# An antibody Fv against a Pullulanibacillus DUF3168 protein

Our starting design was an antibody Fv, set against a DUF3168 domain-containing protein from Pullulanibacillus.

Target sequence: MSAIVDAFNLVSSEDNPLGFNPDYVFNYFIPDKMPDGTPKEQVSVLVLLTDIQNIPGDYSSNVSHSVEGKVQIQIWYEFTDTSDYETLLRKYMEANGFYMYNSYTDKDPDIEKLYLTAKFNKNTFD

Starting design: VH: EVQLVESGGGLVQPGGSLRLSCAASGYTSSYAAFNWVRQAPGKGLEWVGWIRTRSGKTTYAADFKRRFTFSLDTSKSTAYLQMNSLRAEDTAVYYCAKNPNKTASPPHMMAVWGQGTLVTVSS VL: DIQMTQSPSSLSASVGDRVTITCSASQDTYELLNWYQQKPGKAPKVLIYFADILESGVPSRFSGSGSGTDFTLTISSLQPEDFATYYCQQFYGFPFTFGQGTKVEIK

In silico complex, binder last:
């Protein structure tokens, strides 16, 4: 199963210890409105997963072999939210075979939110 | 601020039944978890299980699955614990506990606790 | 089930002492562990979640450490209000399980 599918299932699980709303967790793109009709700009915590595949040649080789996958997880949250999403996400994902190799938090240029970008390798057995 | 209040405890004979209530006041996220934890007199804490507010999904510690049932009335922000076929070893203070009332709230983190309700099972 | 074993079962210490409580898991729990304080006649109160993250409003003299199977709760300078029983609780796997507790008595 691909890394992004596994990561999505972990993060969108109702039992995830981060407490994300599954209706606000998306793969590849964020729709303008959530399943409950809420505009995306009004969502307090919004999660996006993207596939960080290698360059096109490596992408084809990596996809065909699937030994190691890379996934990016981004979390948009309110300036007033003091949660340490980087630490929480890292501890949860590492317990599930993904480990963080890069992360940063920035202010979104278009909306009044912070966002964490975290990049993971899927840990696979030899 | 969220507060939890348990009720429904009391004295019951072995083999009897009792329904406990856990009423939440204040905001409750639709992605919360109501945990039930018990503590026998002079003993430690024991997780009984939980119910998730969105799906109604329940998870029980194995010893309770056959005799205890969780339910939820979302319109009243109240969780219930139905206990059947009670035994003397079920004598305990029963707590309900939930995760923080925050947007992204760890459901596994029991940050809000009620005062507990005592269940005594004796003949 | 994942068994959590605390040590010691009880201890006595003086105000200002450094107190260390350990918790051992029967299998790897990574960092998915919480610590609770319970005073007599009261409900438990969460102190630390994810092994080492201090809950808001909890005094900084409390700290947690460890991962995998071995965890430690430390009180750097014991205060009179720290008289309580302390529990660890894993949340890596169902059922969630608590340690049997460590009772801390102030001399």
């Amino acid at each position: 199963m691909s890394a992004i599918v596994d990561a999505f299932n972990l993060v969108s699980s109702e039992d995830n210890p981060l407490g994300f709303n599954p209706d606000y967790v998306f793969n590849y793109f964020i729709p303008d409105k959530m399943p409950d009709g809420t505009p995306k700009e009004q969502v307090s915590v919004l999660v996006l997963l993207t596939d960080i595949q290698n360059i096109p040649g490596d992408y084809s080789s990596n996809v065909s072999h699937s030994v190691e996958g890379k996934v990016q997880i981004q979390i948009w949250y309110e300036f007033t939210d003091t949660s340490d999403y980087e630490t929480l996400l890292r501890k949860y994902m590492e317990a599930n075979g993904f480990y963080m190799y890069n992360s940063y938090t920035d202010k979104d240029p278009d909306i009044e939110k912070l966002y964490l970008t975290a990049k993971f390798n899927k840990n696979t057995f030899d | 601020e969220v507060q939890l209040v348990e009720s429904g405890g009391g004295l019951v004979q072995p083999g009897g039944s009792l329904r406990l209530s856990c009423a939440a006041s204040g905001y409750t996220s639709s992605y919360a978890a109501f945990n039930w934890v018990r503590q026998a007199p002079g003993k430690g804490l024991e997780w009984v299980g939980w119910i998730r507010t969105r799906s109604g999904k329940t998870t029980y510690a194995a010893d309770f699955k056959r005799r205890f049932t969780f339910s939820l009335d979302t319109s009243k922000s109240t969780a219930y614990l139905q206990m059947n076929s009670l035994r003397a070893e079920d004598t305990a203070v029963y707590y309900c506990a939930k995760n923080p009332n925050k947007t992204a709230s760890p459901p596994h983190m029991m940050a809000v606790w009620g005062q507990g309700t005592l269940v005594t099972v004796s003949s | 089930d994942i068994q959590m074993t605390q040590s010691p079962s009880s201890l006595s210490a003086s105000v200002g002492d450094r107190v260390t409580i350990t918790c051992s898991a029967s299998q790897d729990t990574y960092e998915l562990l919480n610590w609770y304080q319970q005073k007599p006649g009261k409900a438990p109160k969460v102190l630390i979640y994810f092994a080492d993250i201090l809950e808001s409003g909890v005094p900084s003299r409390f700290s947690g450490s460890g991962s995998g199977t071995d965890f430690t709760l430390t009180i750097s300078s014991l205060q009179p209000e720290d008289f309580a029983t302390y529990y660890c609780q894993q949340f890596y796997g169902f059922p969630f399980t608590f340690g049997q507790g460590t009772k801390v008595e102030i001399k």

Binder residues carry H: or L: for the heavy or light chain, numbered sequentially along each; target residues have no prefix. Every structure was predicted, and each change was judged from the computed interface, with nothing measured.

The heavy chain lay along the target loop from Glu14 to Tyr24, with CDR-H2 offering positive charges to Asp15 and Asp23, and CDR-H3 resting on Pro17 and reaching Tyr85. The light chain covered the helical stretch from Thr87 to Ala95, where L:Glu31 and L:Asp52 formed salt bridges with Lys91.

## H:Thr28Ile, H:Pro100Arg and H:Pro106Leu

With these three substitutions, the modelled interface improved. Positions H:28 and H:100 had no lasting target contact before or after. In CDR-H3, H:Pro106 had rested on Pro17, whereas leucine packed against Leu18, and neighbouring H:Ser105 gained a hydrogen bond to the Gly19 backbone. Pairing two leucines plausibly helped, though we cannot divide the credit. This became the working design.

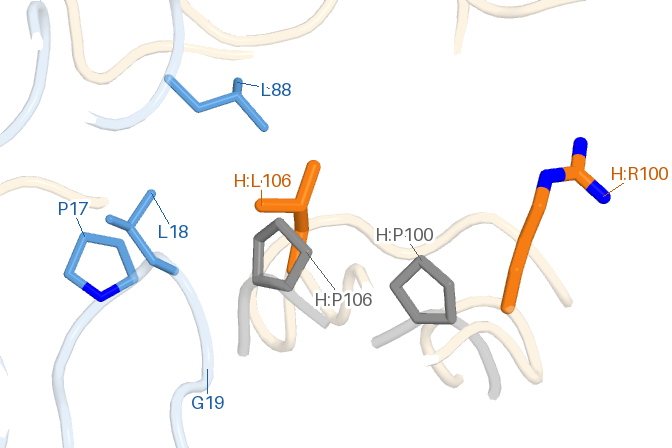
H:Pro106Leu and H:Pro100Arg with target Pro17, Leu18, Gly19 and Leu88; old side chains are gray, new ones orange and target residues blue. These views use one predicted model apiece and draw its polar contacts as dashes; the discussion ignores those that don't recur across predictions.

## H:Arg52Tyr

This CDR-H2 variant was a far poorer predicted binder. Tyrosine kept arginine's hydrogen bond to the Glu14 backbone and packed against Glu14 and Asp15, while H:Ser105 lost its bond to Gly19. A rigid ring may fit badly beside this acidic loop, but the contacts hardly explain so large a drop.

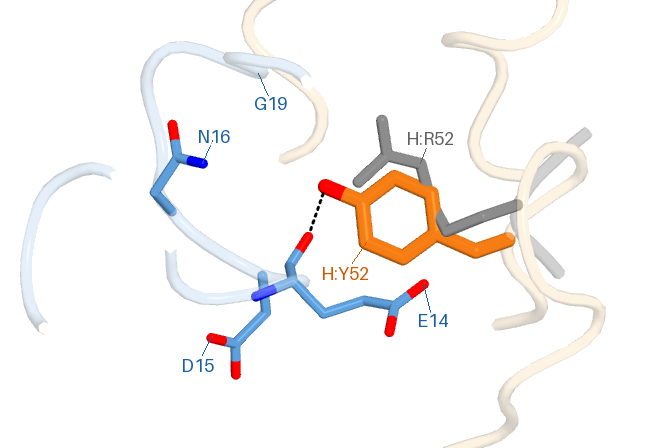
H:Arg52Tyr with target Glu14, Asp15, Asn16 and Gly19.

## H:Arg54Tyr, H:Pro107Arg and L:Tyr30Asn

Computed binding went down sharply. H:Tyr54 packed on Asn21, which arginine had only grazed, and L:Asn30 added a hydrogen bond to the Ala95 backbone. H:Arg107 bonded to the backbones of Glu14 and Pro17 but gave up proline's packing on Pro17, and both flanking bonds, from H:Ser105 and H:His108, disappeared. Losing proline's rigidity may have unsettled CDR-H3.

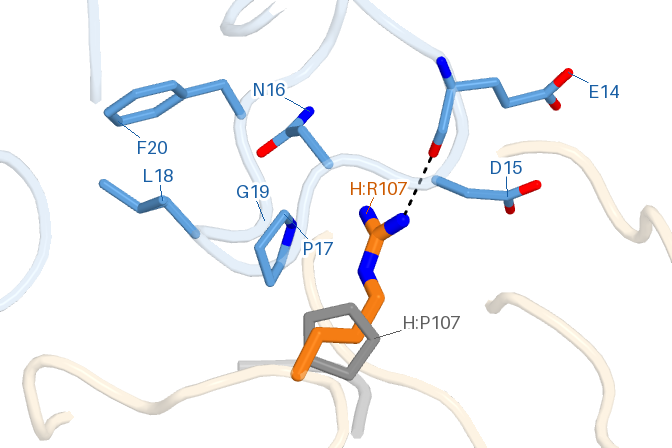
H:Pro107Arg with the target loop from Glu14 to Phe20.

## L:Glu31Ser

The modelled interface deteriorated greatly with this single CDR-L1 substitution. Serine still touched Lys91 but could not form glutamate's salt bridge. That charge pair was apparently worth more than any relief from repulsion by nearby Glu94.

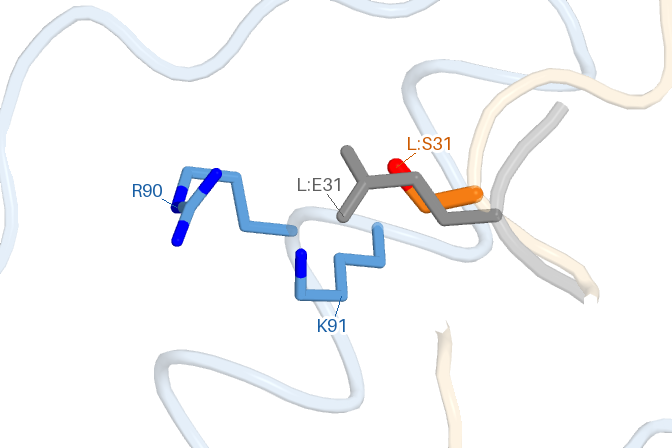
L:Glu31Ser with target Arg90 and Lys91.

## L:Tyr49Thr

Here, in the framework, the result was a much poorer predicted binder. Tyrosine had only brushed Leu88, and threonine made no lasting contact. Yet H:Thr103 and H:Ser105 lost hydrogen bonds to Asp81 and Gly19, so the ring may have been supporting CDR-H3 indirectly.

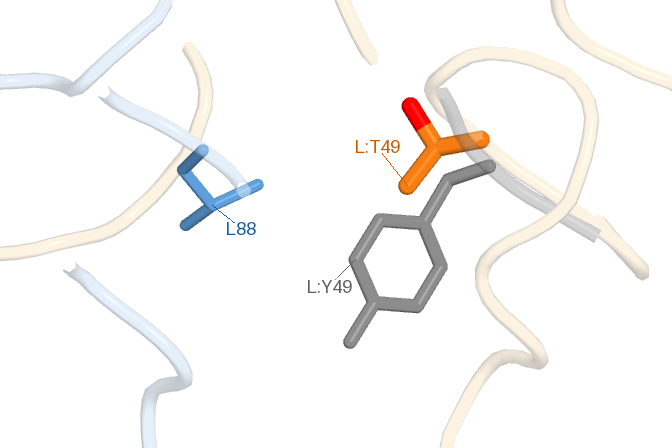
L:Tyr49Thr with target Leu88.

## H:Ala104Leu

Computed binding went up. Alanine, in CDR-H3, had reached only Tyr85, while leucine packed against Leu18, Phe20, Ser83 and Tyr85. H:Leu106 also gained a backbone-to-backbone hydrogen bond with Leu18. The larger side chain probably filled a mostly hydrophobic pocket between the target's loop and helix. This variant became the working design.

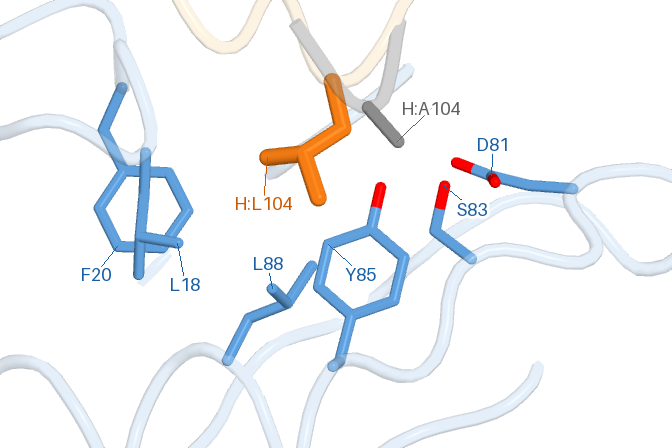
H:Ala104Leu with target Leu18, Phe20, Asp81, Ser83, Tyr85 and Leu88.

## H:Tyr31Asn, H:Lys102Gly and H:Thr103Pro

The modelled interface held about level. In CDR-H1, asparagine traded tyrosine's packing and hydrogen bond at Asn21 for a bond to the Gly19 backbone. Position H:102 stayed off the target, and H:Pro103 only skimmed Ser44 and Val45, where threonine had packed. The working design stayed as it was.

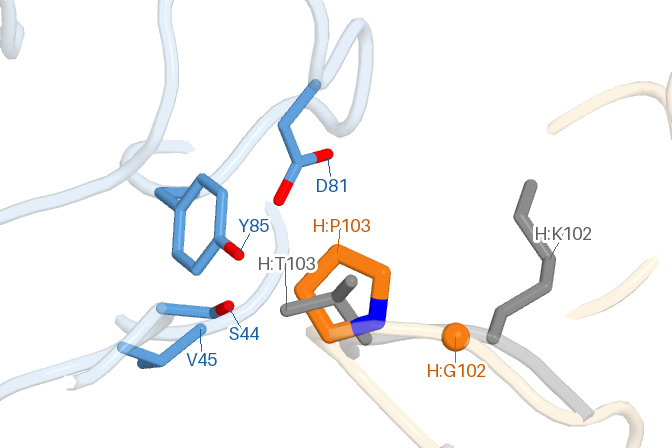
H:Thr103Pro and H:Lys102Gly with target Ser44, Val45, Asp81 and Tyr85.

## H:Tyr31Asn

Alone, this substitution left computed binding essentially unchanged. Asparagine again bonded to the Gly19 backbone, and H:Arg54 took up packing on Asn21. One polar contact seemingly stood in for another.

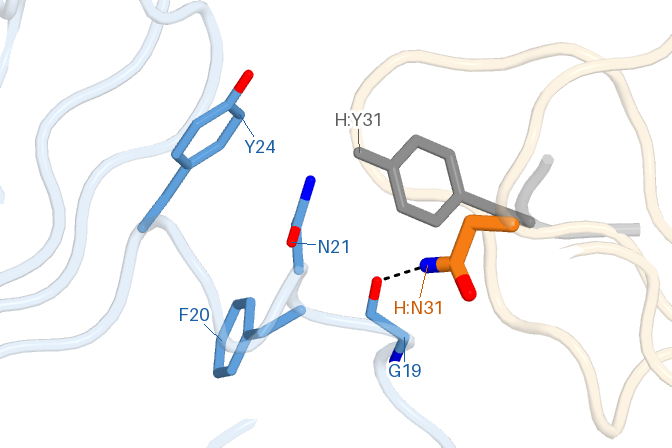
H:Tyr31Asn with target Gly19, Phe20, Asn21 and Tyr24.

## H:Tyr31Asn, H:Pro107Lys and L:Gly93Lys

This combination made a far poorer predicted binder. H:Asn31 bonded to the Gly19 and Phe20 backbones, and L:Lys93 made no lasting contact. H:Lys107 formed backbone contacts like the earlier arginine but lost proline's packing on Pro17 and Gly19, and three neighbouring CDR-H3 hydrogen bonds vanished. Since H:Tyr31Asn alone was neutral, suspicion fell on the lysines, especially H:Lys107.

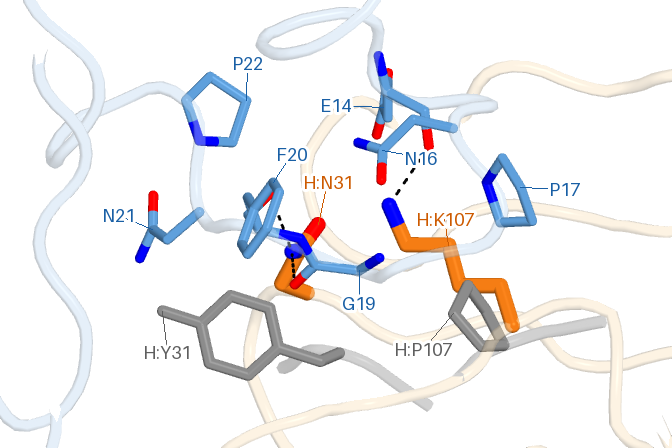
H:Tyr31Asn and H:Pro107Lys with target residues including Glu14, Pro17, Gly19, Phe20 and Asn21.

## H:Leu104Ile, H:His108Asn and L:Phe50Gln

Computed binding fell steeply, and no reliable arrangement of the complex emerged, so we have no new contacts to read. The substitutions reshaped the pocket leucine, removed histidine's packing on Pro17, and put a polar amide in place of a ring touching Pro17, Leu88 and Lys91. Any of these could have mattered.

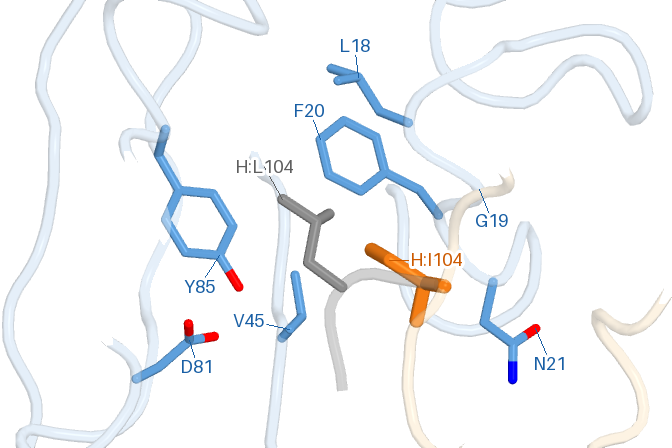
H:Leu104Ile laid onto the working design's pose, with target residues including Leu18, Phe20 and Tyr85.

## H:Thr103Pro

By itself, this substitution neither raised nor lowered computed binding appreciably. Threonine's packing on Ser44 and Val45 gave way to glancing contacts with those residues, Asp81 and Tyr85. That packing was apparently dispensable.

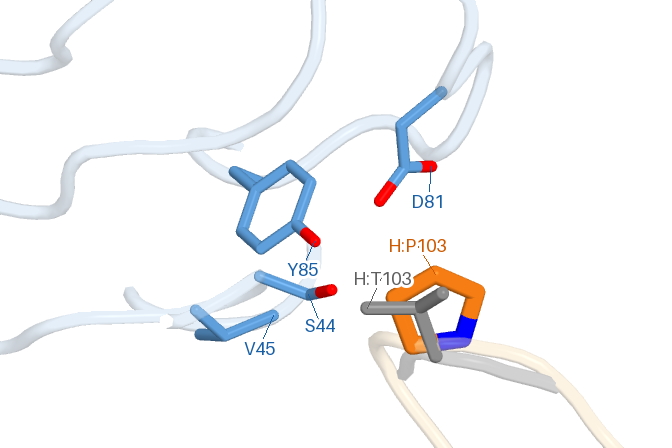
H:Thr103Pro with target Ser44, Val45, Asp81 and Tyr85.

## H:Arg52Asn

The variant was about as good a predicted binder as the working design. Asparagine lost arginine's hydrogen bond and scarcely reached Glu14, while H:Tyr31 picked up a bond to that backbone. Positive charge here seemed optional, suggesting that the earlier tyrosine's problem was its bulky ring.

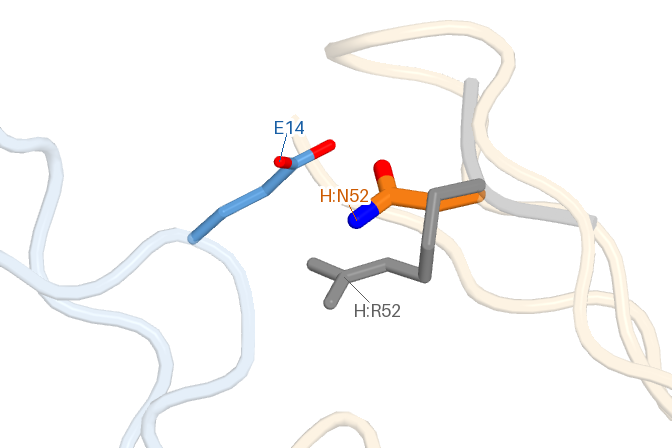
H:Arg52Asn with target Glu14.

## H:Tyr31Val, H:Leu106Phe and L:Tyr30Trp

The modelled interface deteriorated markedly. H:Val31 lost Asn21 without finding another partner, and L:Trp30 kept Ala95 but lost Glu94. H:Phe106 only grazed Pro17, surrendering both leucine's packing and its backbone bond with Leu18. Hydrophobicity alone seemed insufficient there, although the other substitutions may share the blame.

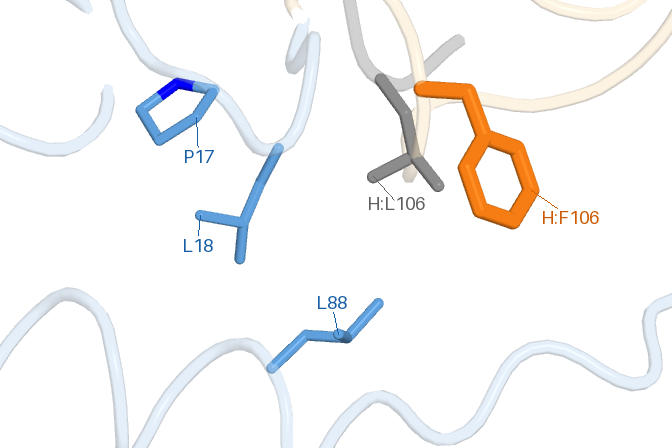
H:Leu106Phe with target Pro17, Leu18 and Leu88.

## H:Thr103Pro, H:Met109Leu and L:Tyr30Gly

Together these gave a better predicted binder. H:Pro103 again touched the target lightly, position H:109 stayed out of contact, and L:Gly30 gave up tyrosine's packing on Glu94 and Ala95. The gains came elsewhere: H:Arg54 formed a salt bridge with Glu14, H:Ser105 made a backbone bond with Leu18, and H:Leu106 reached Leu88. The Fv may have settled into a closer fit. Proline alone had been neutral, so the other substitutions or the combination were probably responsible. All three entered the working design.

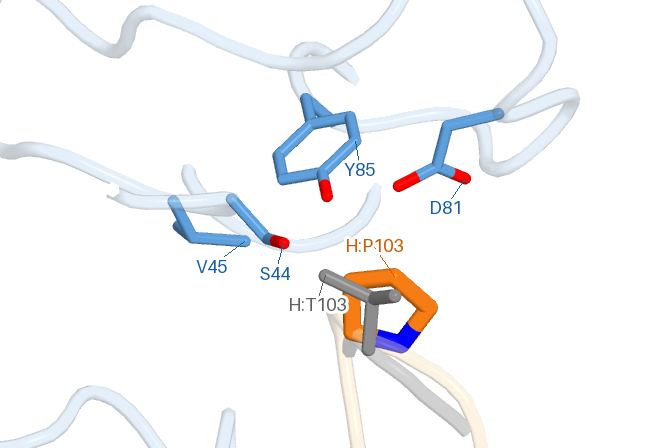
H:Thr103Pro with target Ser44, Val45, Asp81 and Tyr85.

## H:Tyr31Ile, H:Pro107Asp and L:Phe50Leu

Computed binding went down a long way. H:Ile31 lost Asn21, and H:Asp107 held Pro17 but lost Gly19. L:Leu50 kept Lys91 without reaching Leu18 or Leu88 as phenylalanine had, and H:Leu104 lost Leu18 and Phe20. The hydrophobic centre appeared to loosen, though no single cause was isolated.

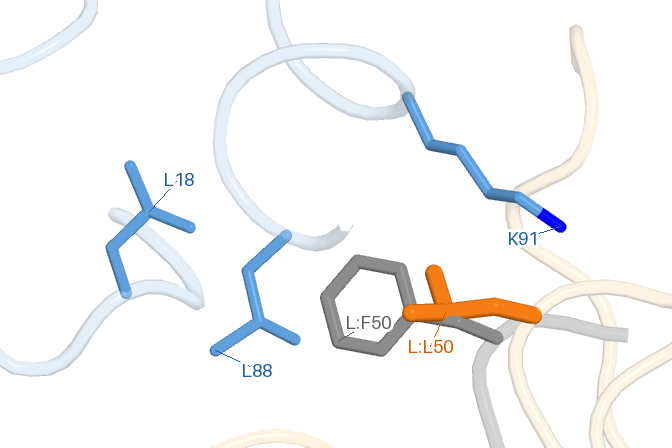
L:Phe50Leu with target Leu18, Leu88 and Lys91.

## H:Leu104Ile, H:Ser105Arg and L:Glu31Arg

This variant was a much poorer predicted binder, with no dependable placement on the target. Judging from the old contacts, isoleucine altered the fit in the pocket, H:Arg105 added bulk where serine's backbone met Leu18, and L:Arg31 put positive charge opposite Lys91. Each was a plausible liability.

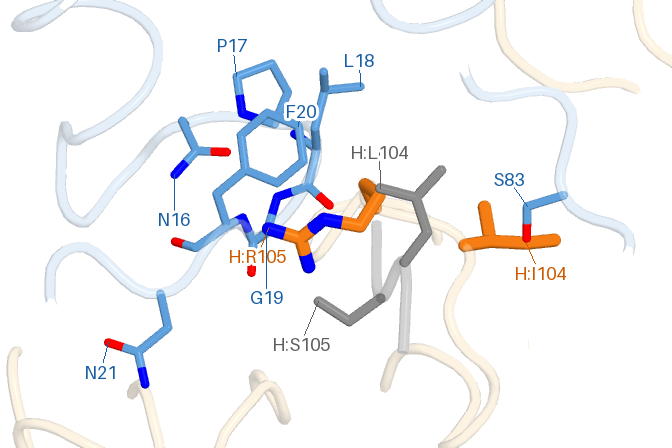
H:Leu104Ile and H:Ser105Arg laid onto the working design's pose, with target Asn16 to Asn21 and Ser83.

## The final design and what the target wants

The best design overall carried H:Thr28Ile, H:Pro100Arg, H:Thr103Pro, H:Ala104Leu, H:Pro106Leu, H:Met109Leu and L:Tyr30Gly. It was a far better predicted binder than the start, with a confidently modelled interface.

Final design: VH: EVQLVESGGGLVQPGGSLRLSCAASGYISSYAAFNWVRQAPGKGLEWVGWIRTRSGKTTYAADFKRRFTFSLDTSKSTAYLQMNSLRAEDTAVYYCAKNRNKPLSLPHLMAVWGQGTLVTVSS VL: DIQMTQSPSSLSASVGDRVTITCSASQDTGELLNWYQQKPGKAPKVLIYFADILESGVPSRFSGSGSGTDFTLTISSLQPEDFATYYCQQFYGFPFTFGQGTKVEIK

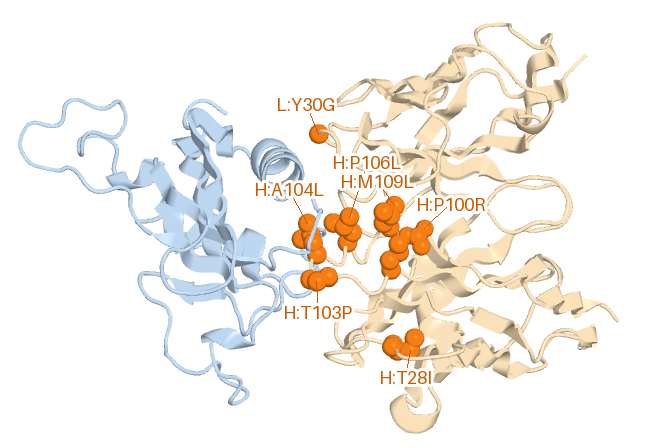
The whole final complex, with the target pale blue, the binder pale orange and side chains that differ from the start as orange spheres.

The predictions favor a snug hydrophobic centre. Leucine at H:104 filled the space among Leu18, Phe20 and Tyr85, the only gain traced to one substitution. H:Leu106 and L:Phe50 covered Leu18 and Leu88, while H:Pro107 and H:His108 lay on Pro17. Every variant replacing one of these five fared much worse, though always with other substitutions present.

Around that centre, the predictions favor complementary charge: acidic L:Glu31 and L:Asp52 facing Lys91, and basic H:Arg54 and H:Lys57 facing Glu14 and Asp15. They also favor keeping the framework ring of L:Tyr49, despite its minimal contact.

Asparagine was tolerated at H:31 or H:52, as was proline at H:103. The changes to avoid, on these predictions, are tyrosine at H:52, loss of the acid at L:31 and, less certainly, charged side chains at H:107 or valine and isoleucine at H:31.